An aspartate on a loop of ribose 5-phosphate isomerase from Clostridium lay among several residues of an antibody Fv designed against that target, with two tyrosines, an alanine and a lysine gathered around it. All structures and changes in binding described here were computed rather than measured.

Target sequence: MVKVDGMYKNDYVKVLSIICRYYGTNENQFYELLKNKEKKFLLLLILKNNNILDNYELINMLGIGSFKKMKSNIKTAEEKFLINSYFRKEYVELEENIKKQID

Starting Fv: VH: EVQLVQSGAEVKKPGASVKVSCKASGYSFEEYYMHWVRQAPGQGLEWIGYILPFYGITRYARKFQGRVTMTADTSTSTVYMELSSLRSEDTAVYYCARSEPLRAYALDYWGQGTLVTVSS VL: DVQVTQSPSSLSASVGDRVTITCRSSQSLYSFLGINLLSWYLHKPGKAPQLLIYEASKRASGVPDRFSGSGSGTDFTLTISSLQPEDFATYYCQQGYDKPYTFGQGTKVEIK

A model of the two together, with the target as the first chain:
């Protein structure tokens, strides 16, 4: 995790660190994960459901430069959650890890 | 062309609740954050929280958690902020303010303000 | 919470003067991707606040060129290159790094 003046960022940094730990990656390897379209959708859905859509820099990292694009990508992620059991299982596992650590 | 028009001044007694409205026009209402910020007499600006109407997402400053509720009515393009258990230190001008979804912290358009006076 | 502190608390200046206001943050406002999450506002009595600067240095729509912002990390500056009569107001910096978003205490600029 990136340190700033010896302090860590709030819930956003915690969520990001949980995701990196789940995939066994550092931050550089995390950027490589974002090249995977399925991981982008998964992360976007995590951010939406944890009320972190106001972190515009992380949203921009996902290649989302407009609200219209954000809406369509979230809709796709929600559809994948309903239809794709592999996507859903991965999402649920990640969300449970985040819930444990933020709670 | 963006306009945020707030409801009129309110006078309340300690322990009461107040509900302030903010009617938006000139933009796609539900896709932008609406914040509430207040200024007590002789004081600076204090952020209360926001709502993103499209998803119904709210976030409140910890100081106000449990006393504030923000809601949106998309059919009238109006956001409401309700503050309960009022105290004299809640006397302030309350502003609604908008921000872009991809730059949530920057409050680009503000309402005219609503004075809420809490007195015995 | 992240605190931001302005200096000076007030100042008096003449039309045409260069005015500088500083804002210091209790921690770096440098985002994960290297953007400074700081905005500046102008507030006149009886009127709504007005956004002047975002991302520390970017001018909001319709804001005159005489307003500029600079700085990074913990130290930021608002500069008015040639003060105009309409610029007497209170100026606020605001950090967007973490919630709650917090404002500086304000700097009152008075025209002589």
């Amino acid at each position: 995790m990136v340190k700033v003046d010896g302090m860590y960022k709030n819930d956003y940094v915690k969520v990001l660190s949980i995701i990196c730990r789940y995939y066994g990656t550092n931050e550089n390897q995390f950027y490589e994960l974002l090249k995977n379209k399925e991981k982008k959708f998964l992360l976007l859905l995590i951010l939406k459901n944890n009320n972190i859509l106001d972190n515009y820099e992380l949203i921009n990292m996902l290649g989302i430069g407009s609200f219209k694009k954000m809406k369509s990508n979230i809709k796709t992620a929600e559809e994948k959650f309903l239809i794709n059991s592999y996507f859903r299982k991965e999402y649920v596992e990640l969300e449970e890890n985040i819930k444990k650590q933020i709670d | 062309e963006v306009q945020l028009v707030q409801s009129g001044a309110e006078v309340k007694k300690p322990g009461a609740s107040v509900k302030v409205s903010c009617k938006a026009s000139g933009y796609s209402f539900e896709e932008y954050y609406m914040h509430w910020v207040r200024q007590a007499p002789g004081q600076g600006l204090e952020w209360i929280g926001y709502i993103l109407p499209f998803y119904g997402i709210t976030r409140y400053a910890r100081k106000f958690q449990g006393r504030v509720t923000m809601t949106a009515d998309t059919s009238t393009s109006t956001v409401y902020m309700e503050l309960s258990s009022l105290r004299s230190e809640d006397t302030a001008v309350y502003y609604c303010a908008r921000s872009e979804p991809l730059r949530a912290y920057a409050l680009d358009y503000w309402g005219q303000g609503t004075l809420v006076t809490v007195s015995s | 919470d992240v605190q931001v502190t302005q200096s000076p608390s007030s100042l008096s200046a003449s039309v045409g003067d260069r005015v500088t206001i500083t804002c210091r943050s209790s921690q770096s406002l440098y985002s994960f991707l290297g953007i400074n999450l700081l905005s500046w506002y102008l507030h006149k009595p009886g009127k709504a606040p007005q956004l002047l600067i975002y991302e520390a240095s970017k001018r909001a729509s319709g804001v005159p060129d005489r307003f500029s912002g600079s700085g990074s990390g913990t130290d930021f500056t608002l500069t008015i290159s040639s003060l105009q009569p309409e610029d007497f107001a209170t100026y606020y910096c605001q950090q967007g790094y973490d919630k709650p978003y917090t404002f500086g205490q304000g700097t009152k600029v008075e025209i002589k």

Numbering is sequential along each chain. The prefixes H: and L: mark the antibody's heavy and light chains, and unprefixed residues belong to the target. Besides that aspartate, Asp54, the heavy chain met Phe67 and Lys71, while CDR-L1 lay against Glu57 and Met61. Each round began from the best design so far, called the reference.

With the starting design as the baseline, L:F32M kept predicted affinity about level. In CDR-L1, the phenylalanine had rested against Tyr12, Leu16, Glu27 and Met61. In a shifted pose, methionine kept Leu16 and Met61, added packing on Glu57, and moved its backbone hydrogen bond from Glu57 to Tyr31. A flexible hydrophobic side chain apparently could stand in for the ring, but the reference stayed.

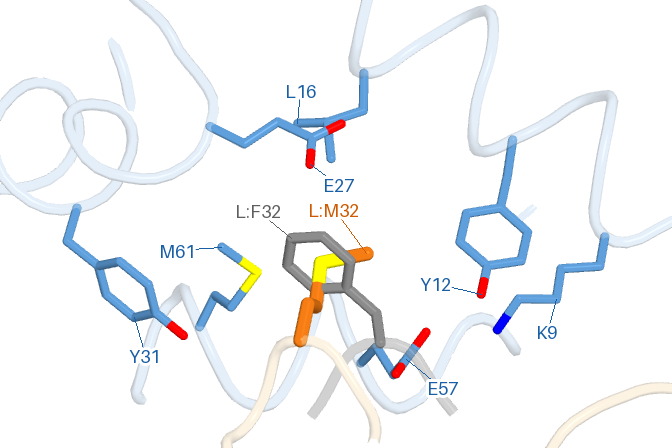
L:F32M near Tyr12, Leu16, Glu57 and Met61, with the old side chain gray, the new one orange and target residues blue. In every panel, a dashed line is a polar contact in that particular model; a bond that most other predictions lack is treated as absent in the text.

Versus the reference, H:E31Y was predicted to bind far worse. This CDR-H1 glutamate had leaned on Phe67 and formed a salt bridge with Lys71, which neutral tyrosine cannot do. The variant could not be placed reliably, so the lost charge was only a plausible contributor.

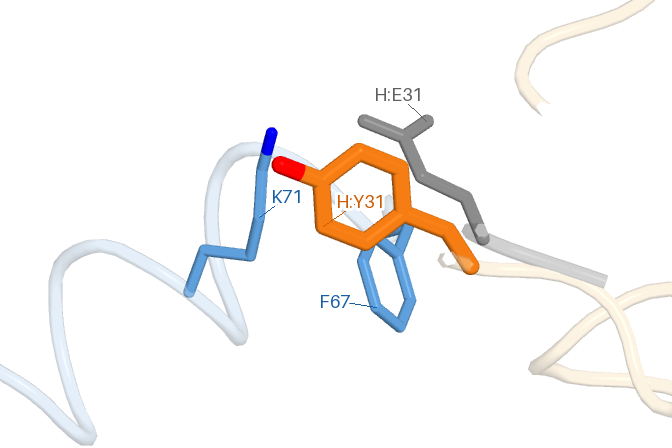
H:E31Y laid onto the reference pose, beside Phe67 and Lys71.

The next round combined H:A104D, L:L37H and L:D98H, and the prediction was sharply reduced binding. H:Ala104 in CDR-H3 had sat against Asp54, while the light-chain residues only grazed Glu57 and Asn10, respectively. Repulsion between two aspartates seemed possible, but no dependable pose emerged and no mutation could be singled out.

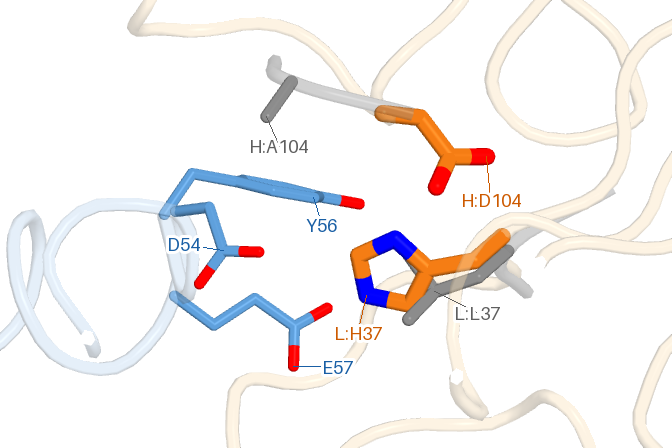
L:L37H and H:A104D laid onto the reference pose, with Asp54, Tyr56 and Glu57.

The H:Y33V variant was expected to lose much affinity. The CDR-H1 tyrosine had packed against Asp54 and hydrogen-bonded to the backbone of Leu53 and Asp54. Valine has neither the reach nor the hydroxyl for this, which may explain why its complex remained uncertain.

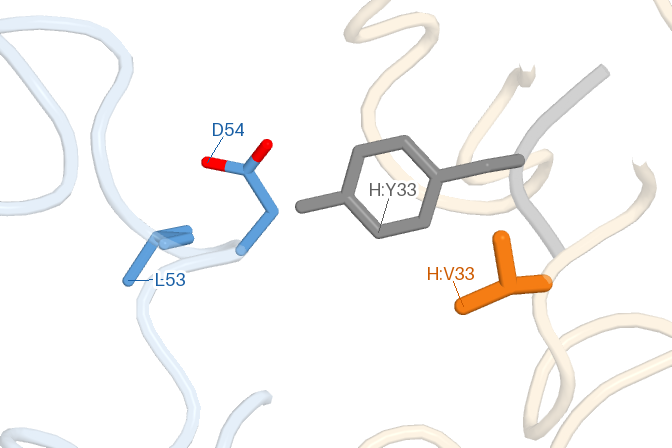
H:Y33V beside Leu53 and Asp54.

The computed effect of L:I35K on binding was strongly negative. The isoleucine, in CDR-L1, had packed against Glu57. Although lysine offered a complementary charge, no convincing pose resulted; perhaps the position needed a compact, branched side chain.

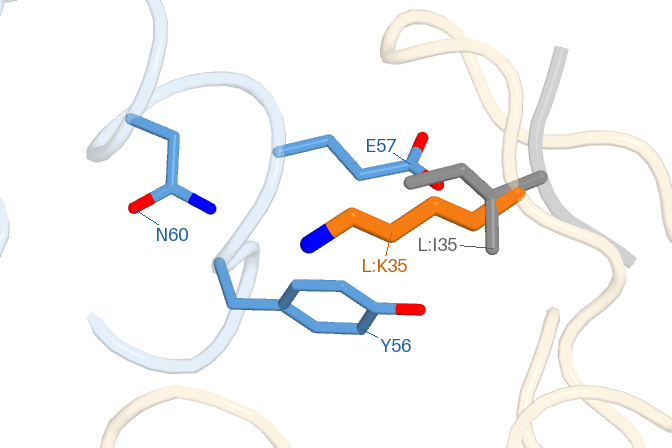
L:I35K laid onto the reference pose, near Tyr56, Glu57 and Asn60.

Against the same baseline, L:S28P, L:Y30D and L:Y101F together greatly lowered predicted affinity. The two CDR-L1 residues had made no lasting target contact, and L:Tyr101 in CDR-L3 only brushed Asp54. These contacts did not explain the loss, and the variant's pose was unresolved.

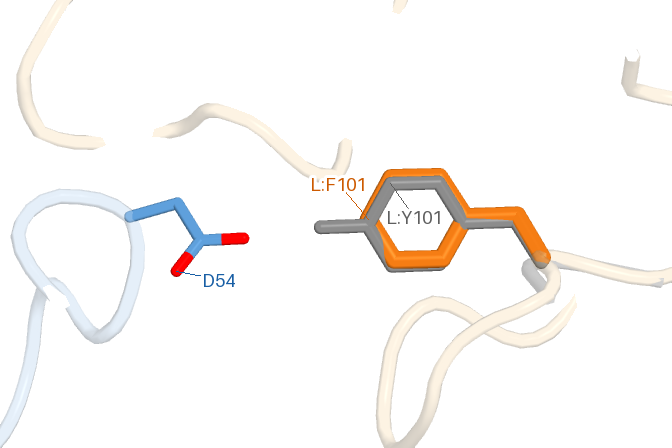
L:Y101F laid onto the reference pose, beside Asp54.

Versus the reference, the CDR-L1 combination L:S28M, L:I35K and L:L37F was modelled as binding far worse. Of the original residues, only L:Ile35 had packed appreciably against the target, at Glu57. No trustworthy pose emerged, and the lysine, already damaging alone, may have sufficed for the decline.

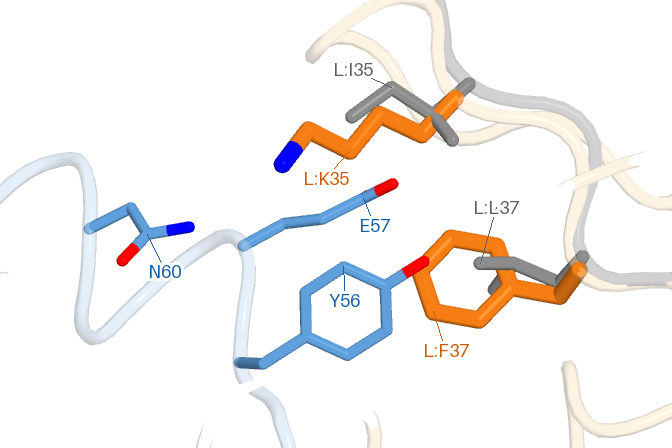
L:L37F and L:I35K laid onto the reference pose, with Tyr56, Glu57 and Asn60.

For H:R59T, the prediction was little change in binding. The CDR-H2 arginine had formed a salt bridge with Asp11, whereas threonine scarcely reached Asn51. That ion pair apparently contributed little, as can happen when water competes for both charges. The arginine was retained.

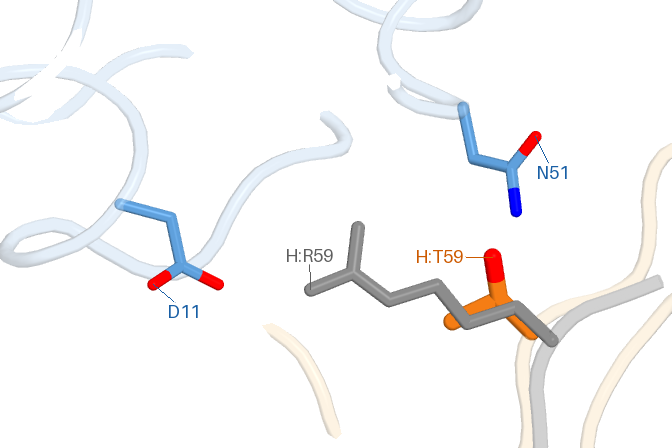
H:R59T with Asp11 and Asn51.

The variant carrying H:E31G, H:R103V and L:K99R was expected to lose affinity. It removed the partner of Lys71, replaced a CDR-H3 arginine that skimmed Tyr56, and reshaped the CDR-L3 cation paired with Asp54. Without a reliable pose or separate variants, the cost could not be apportioned.

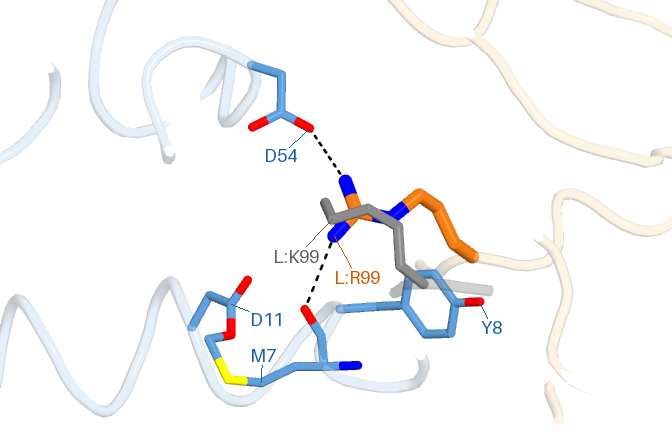
L:K99R with Met7, Tyr8, Asp11 and Asp54.

The joint effect of H:E31F, H:Y33R and L:D98N on predicted binding was strongly negative. The residues that had bonded to Lys71 and to the backbone of Leu53 and Asp54 were both replaced, along with a marginal neighbor of Asn10. Either heavy-chain mutation could have been costly, but the new arrangement was uncertain.

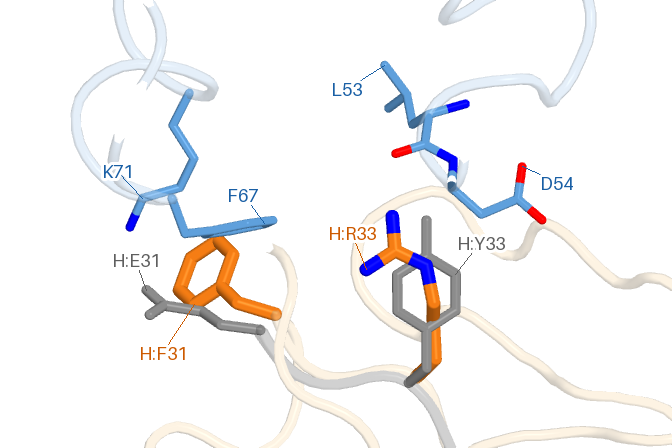
H:Y33R and H:E31F laid onto the reference pose, with Leu53, Asp54, Phe67 and Lys71.

With the starting design still the baseline, H:P101Y greatly raised predicted affinity. The CDR-H3 proline had packed only against Phe67. Tyrosine also reached Ile59 and Met70, and it hydrogen-bonded to the Leu53 backbone, which H:Tyr33 released. The pose shifted, pairing H:Arg59 with Asp54 and drawing H:Tyr55 off Lys48 and Ile74. A ring tipped with a hydroxyl seemed well suited to a hydrophobic patch bordered by polar backbone. This variant became the reference.

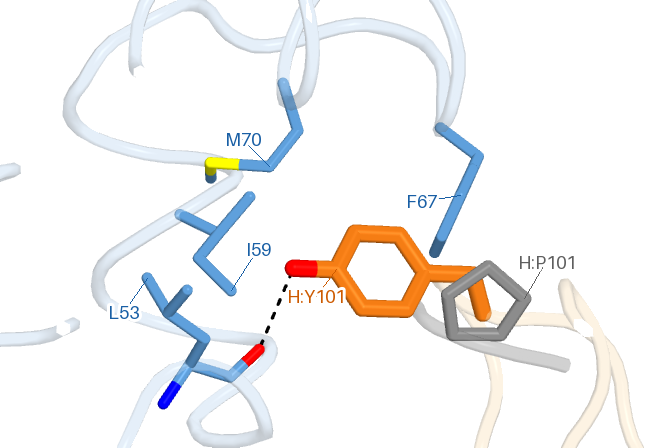
H:P101Y among Leu53, Ile59, Phe67 and Met70.

Versus this new reference, H:F54I was predicted to bind worse. The CDR-H2 phenylalanine had spanned Phe67 and Lys71, but isoleucine reached only Phe67, and the salt bridge from H:Glu31 to Lys71 disappeared. The ring may have helped hold that lysine in place.

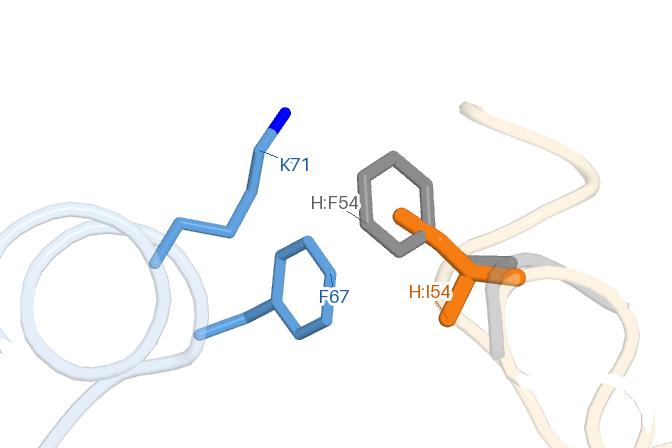
H:F54I beside Phe67 and Lys71.

When H:E31F was examined alone, the prediction was reduced binding. Phenylalanine preserved the contact with Phe67 but forfeited the salt bridge with Lys71. As with the earlier tyrosine here, an aromatic ring appeared a poor exchange for the charge.

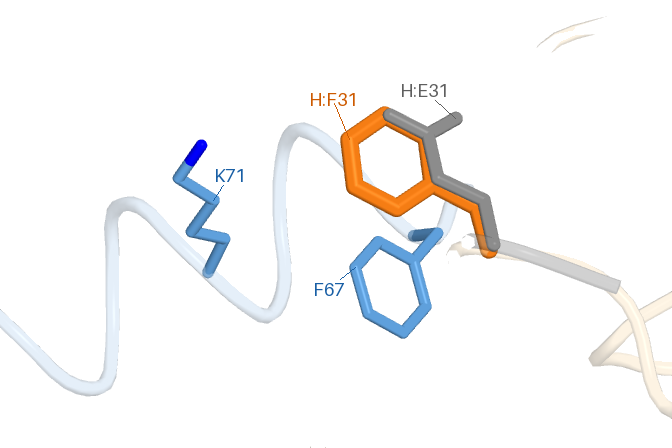
H:E31F beside Phe67 and Lys71.

The H:F54Y variant was expected to keep roughly the affinity of the reference. Tyrosine covered Phe67 and Lys71 as phenylalanine had, suggesting that the ring mattered and the hydroxyl added little. The mutation was not carried forward.

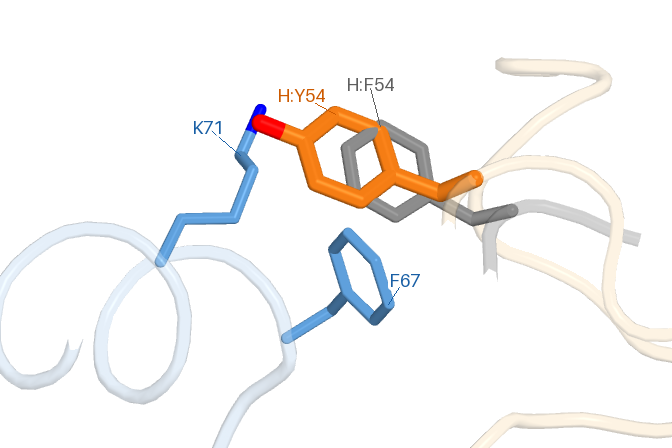
H:F54Y beside Phe67 and Lys71.

The computed effect of H:L102F on binding was positive. In the reference, this CDR-H3 leucine had packed only against Gly65. Phenylalanine extended across Ile59, Asn60, Ile64, Gly65 and Ser66, while contacts with Tyr56 passed from CDR-L1 to CDR-H3. A broad, flat ring probably fitted the surface around the glycine more fully. This variant became the reference.

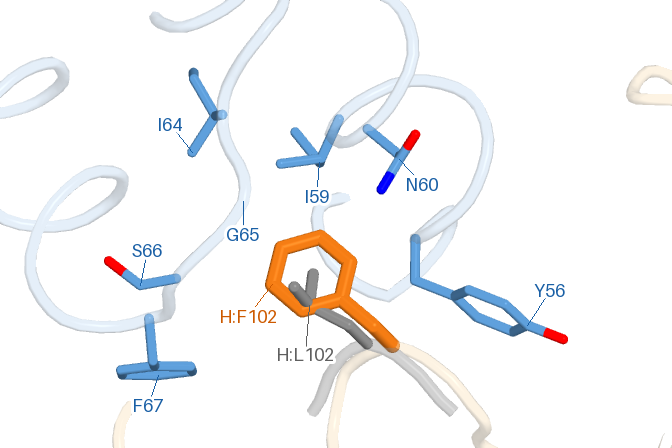
H:L102F with Ile59, Asn60, Ile64, Gly65 and Ser66.

From that baseline, H:F54W, L:Y30L and L:L37V together raised predicted affinity. Tryptophan kept Phe67 and Lys71 and added Leu53, Met70 and Ile74. L:Val37 settled against Tyr56, which leucine had only grazed, while light-chain position 30 still made no steady contact. As the pose shifted, H:Glu30 took over the Lys71 salt bridge from H:Glu31, and H:Tyr33 lost its bond to the Asp54 backbone. The larger ring offered one plausible explanation, but none of these mutations was tested alone. All three entered the reference.

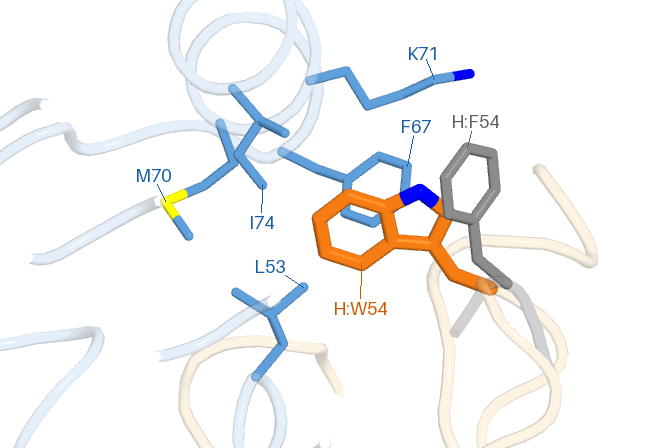
H:F54W among Leu53, Phe67, Met70, Lys71 and Ile74.

Versus that reference, L:G96F was modelled as binding worse. The CDR-L3 glycine had lightly touched Tyr56, and phenylalanine found no steady partner. The pose moved, and H:Phe102 lost its packing and backbone hydrogen bond with Asn60. The added bulk may have disturbed the neighboring loops, and the glycine was kept.

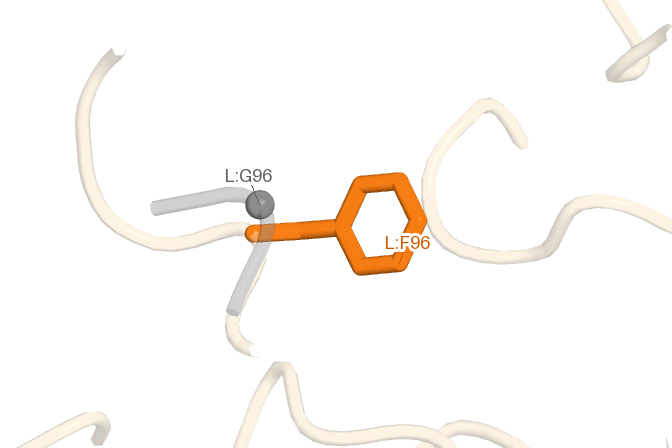
L:G96F, with no target residue close enough to be drawn.

The best design overall thus carried H:P101Y, H:L102F, H:F54W, L:Y30L and L:L37V. It was predicted to bind far better than the start, with a confidently modelled interface.

Final Fv: VH: EVQLVQSGAEVKKPGASVKVSCKASGYSFEEYYMHWVRQAPGQGLEWIGYILPWYGITRYARKFQGRVTMTADTSTSTVYMELSSLRSEDTAVYYCARSEYFRAYALDYWGQGTLVTVSS VL: DVQVTQSPSSLSASVGDRVTITCRSSQSLLSFLGINVLSWYLHKPGKAPQLLIYEASKRASGVPDRFSGSGSGTDFTLTISSLQPEDFATYYCQQGYDKPYTFGQGTKVEIK

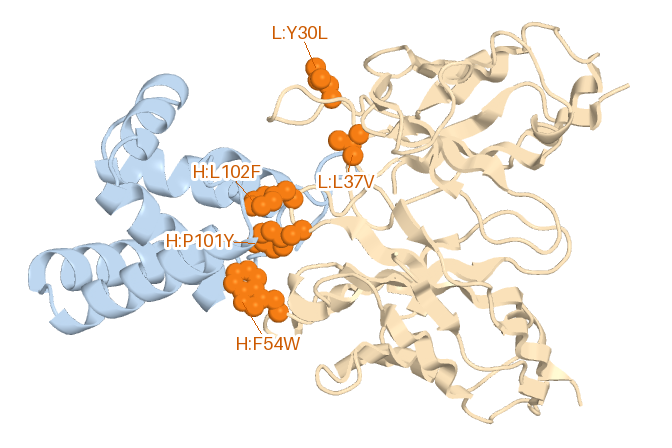
The whole final complex, with the target pale blue, the binder pale orange and side chains that differ from the start as orange spheres.

For this target, the predictions favored aromatic side chains over the hydrophobic surface formed by Leu53, Ile59, Phe67, Met70 and Ile74. H:Tyr101 combined packing with a hydrogen bond to the target's backbone, and H:Phe102 covered the stretch around Gly65. Heavy-chain position 54 preferred a ring, although tryptophan was supported only in combination. Around this core, the favored designs kept a CDR-H1 glutamate paired with Lys71 and placed H:Tyr33, H:Tyr50 and H:Arg59 about Asp54. CDR-L1 lay along Tyr56 and Glu57, with phenylalanine or methionine serving at its position 32.

The predictions argued against trading H:Glu31 for a ring, shrinking H:Tyr33 or heavy-chain position 54 to a branched aliphatic residue, replacing L:Ile35 with lysine, and putting a bulky ring at L:Gly96. More tentatively, they also disfavored an acid beside Asp54.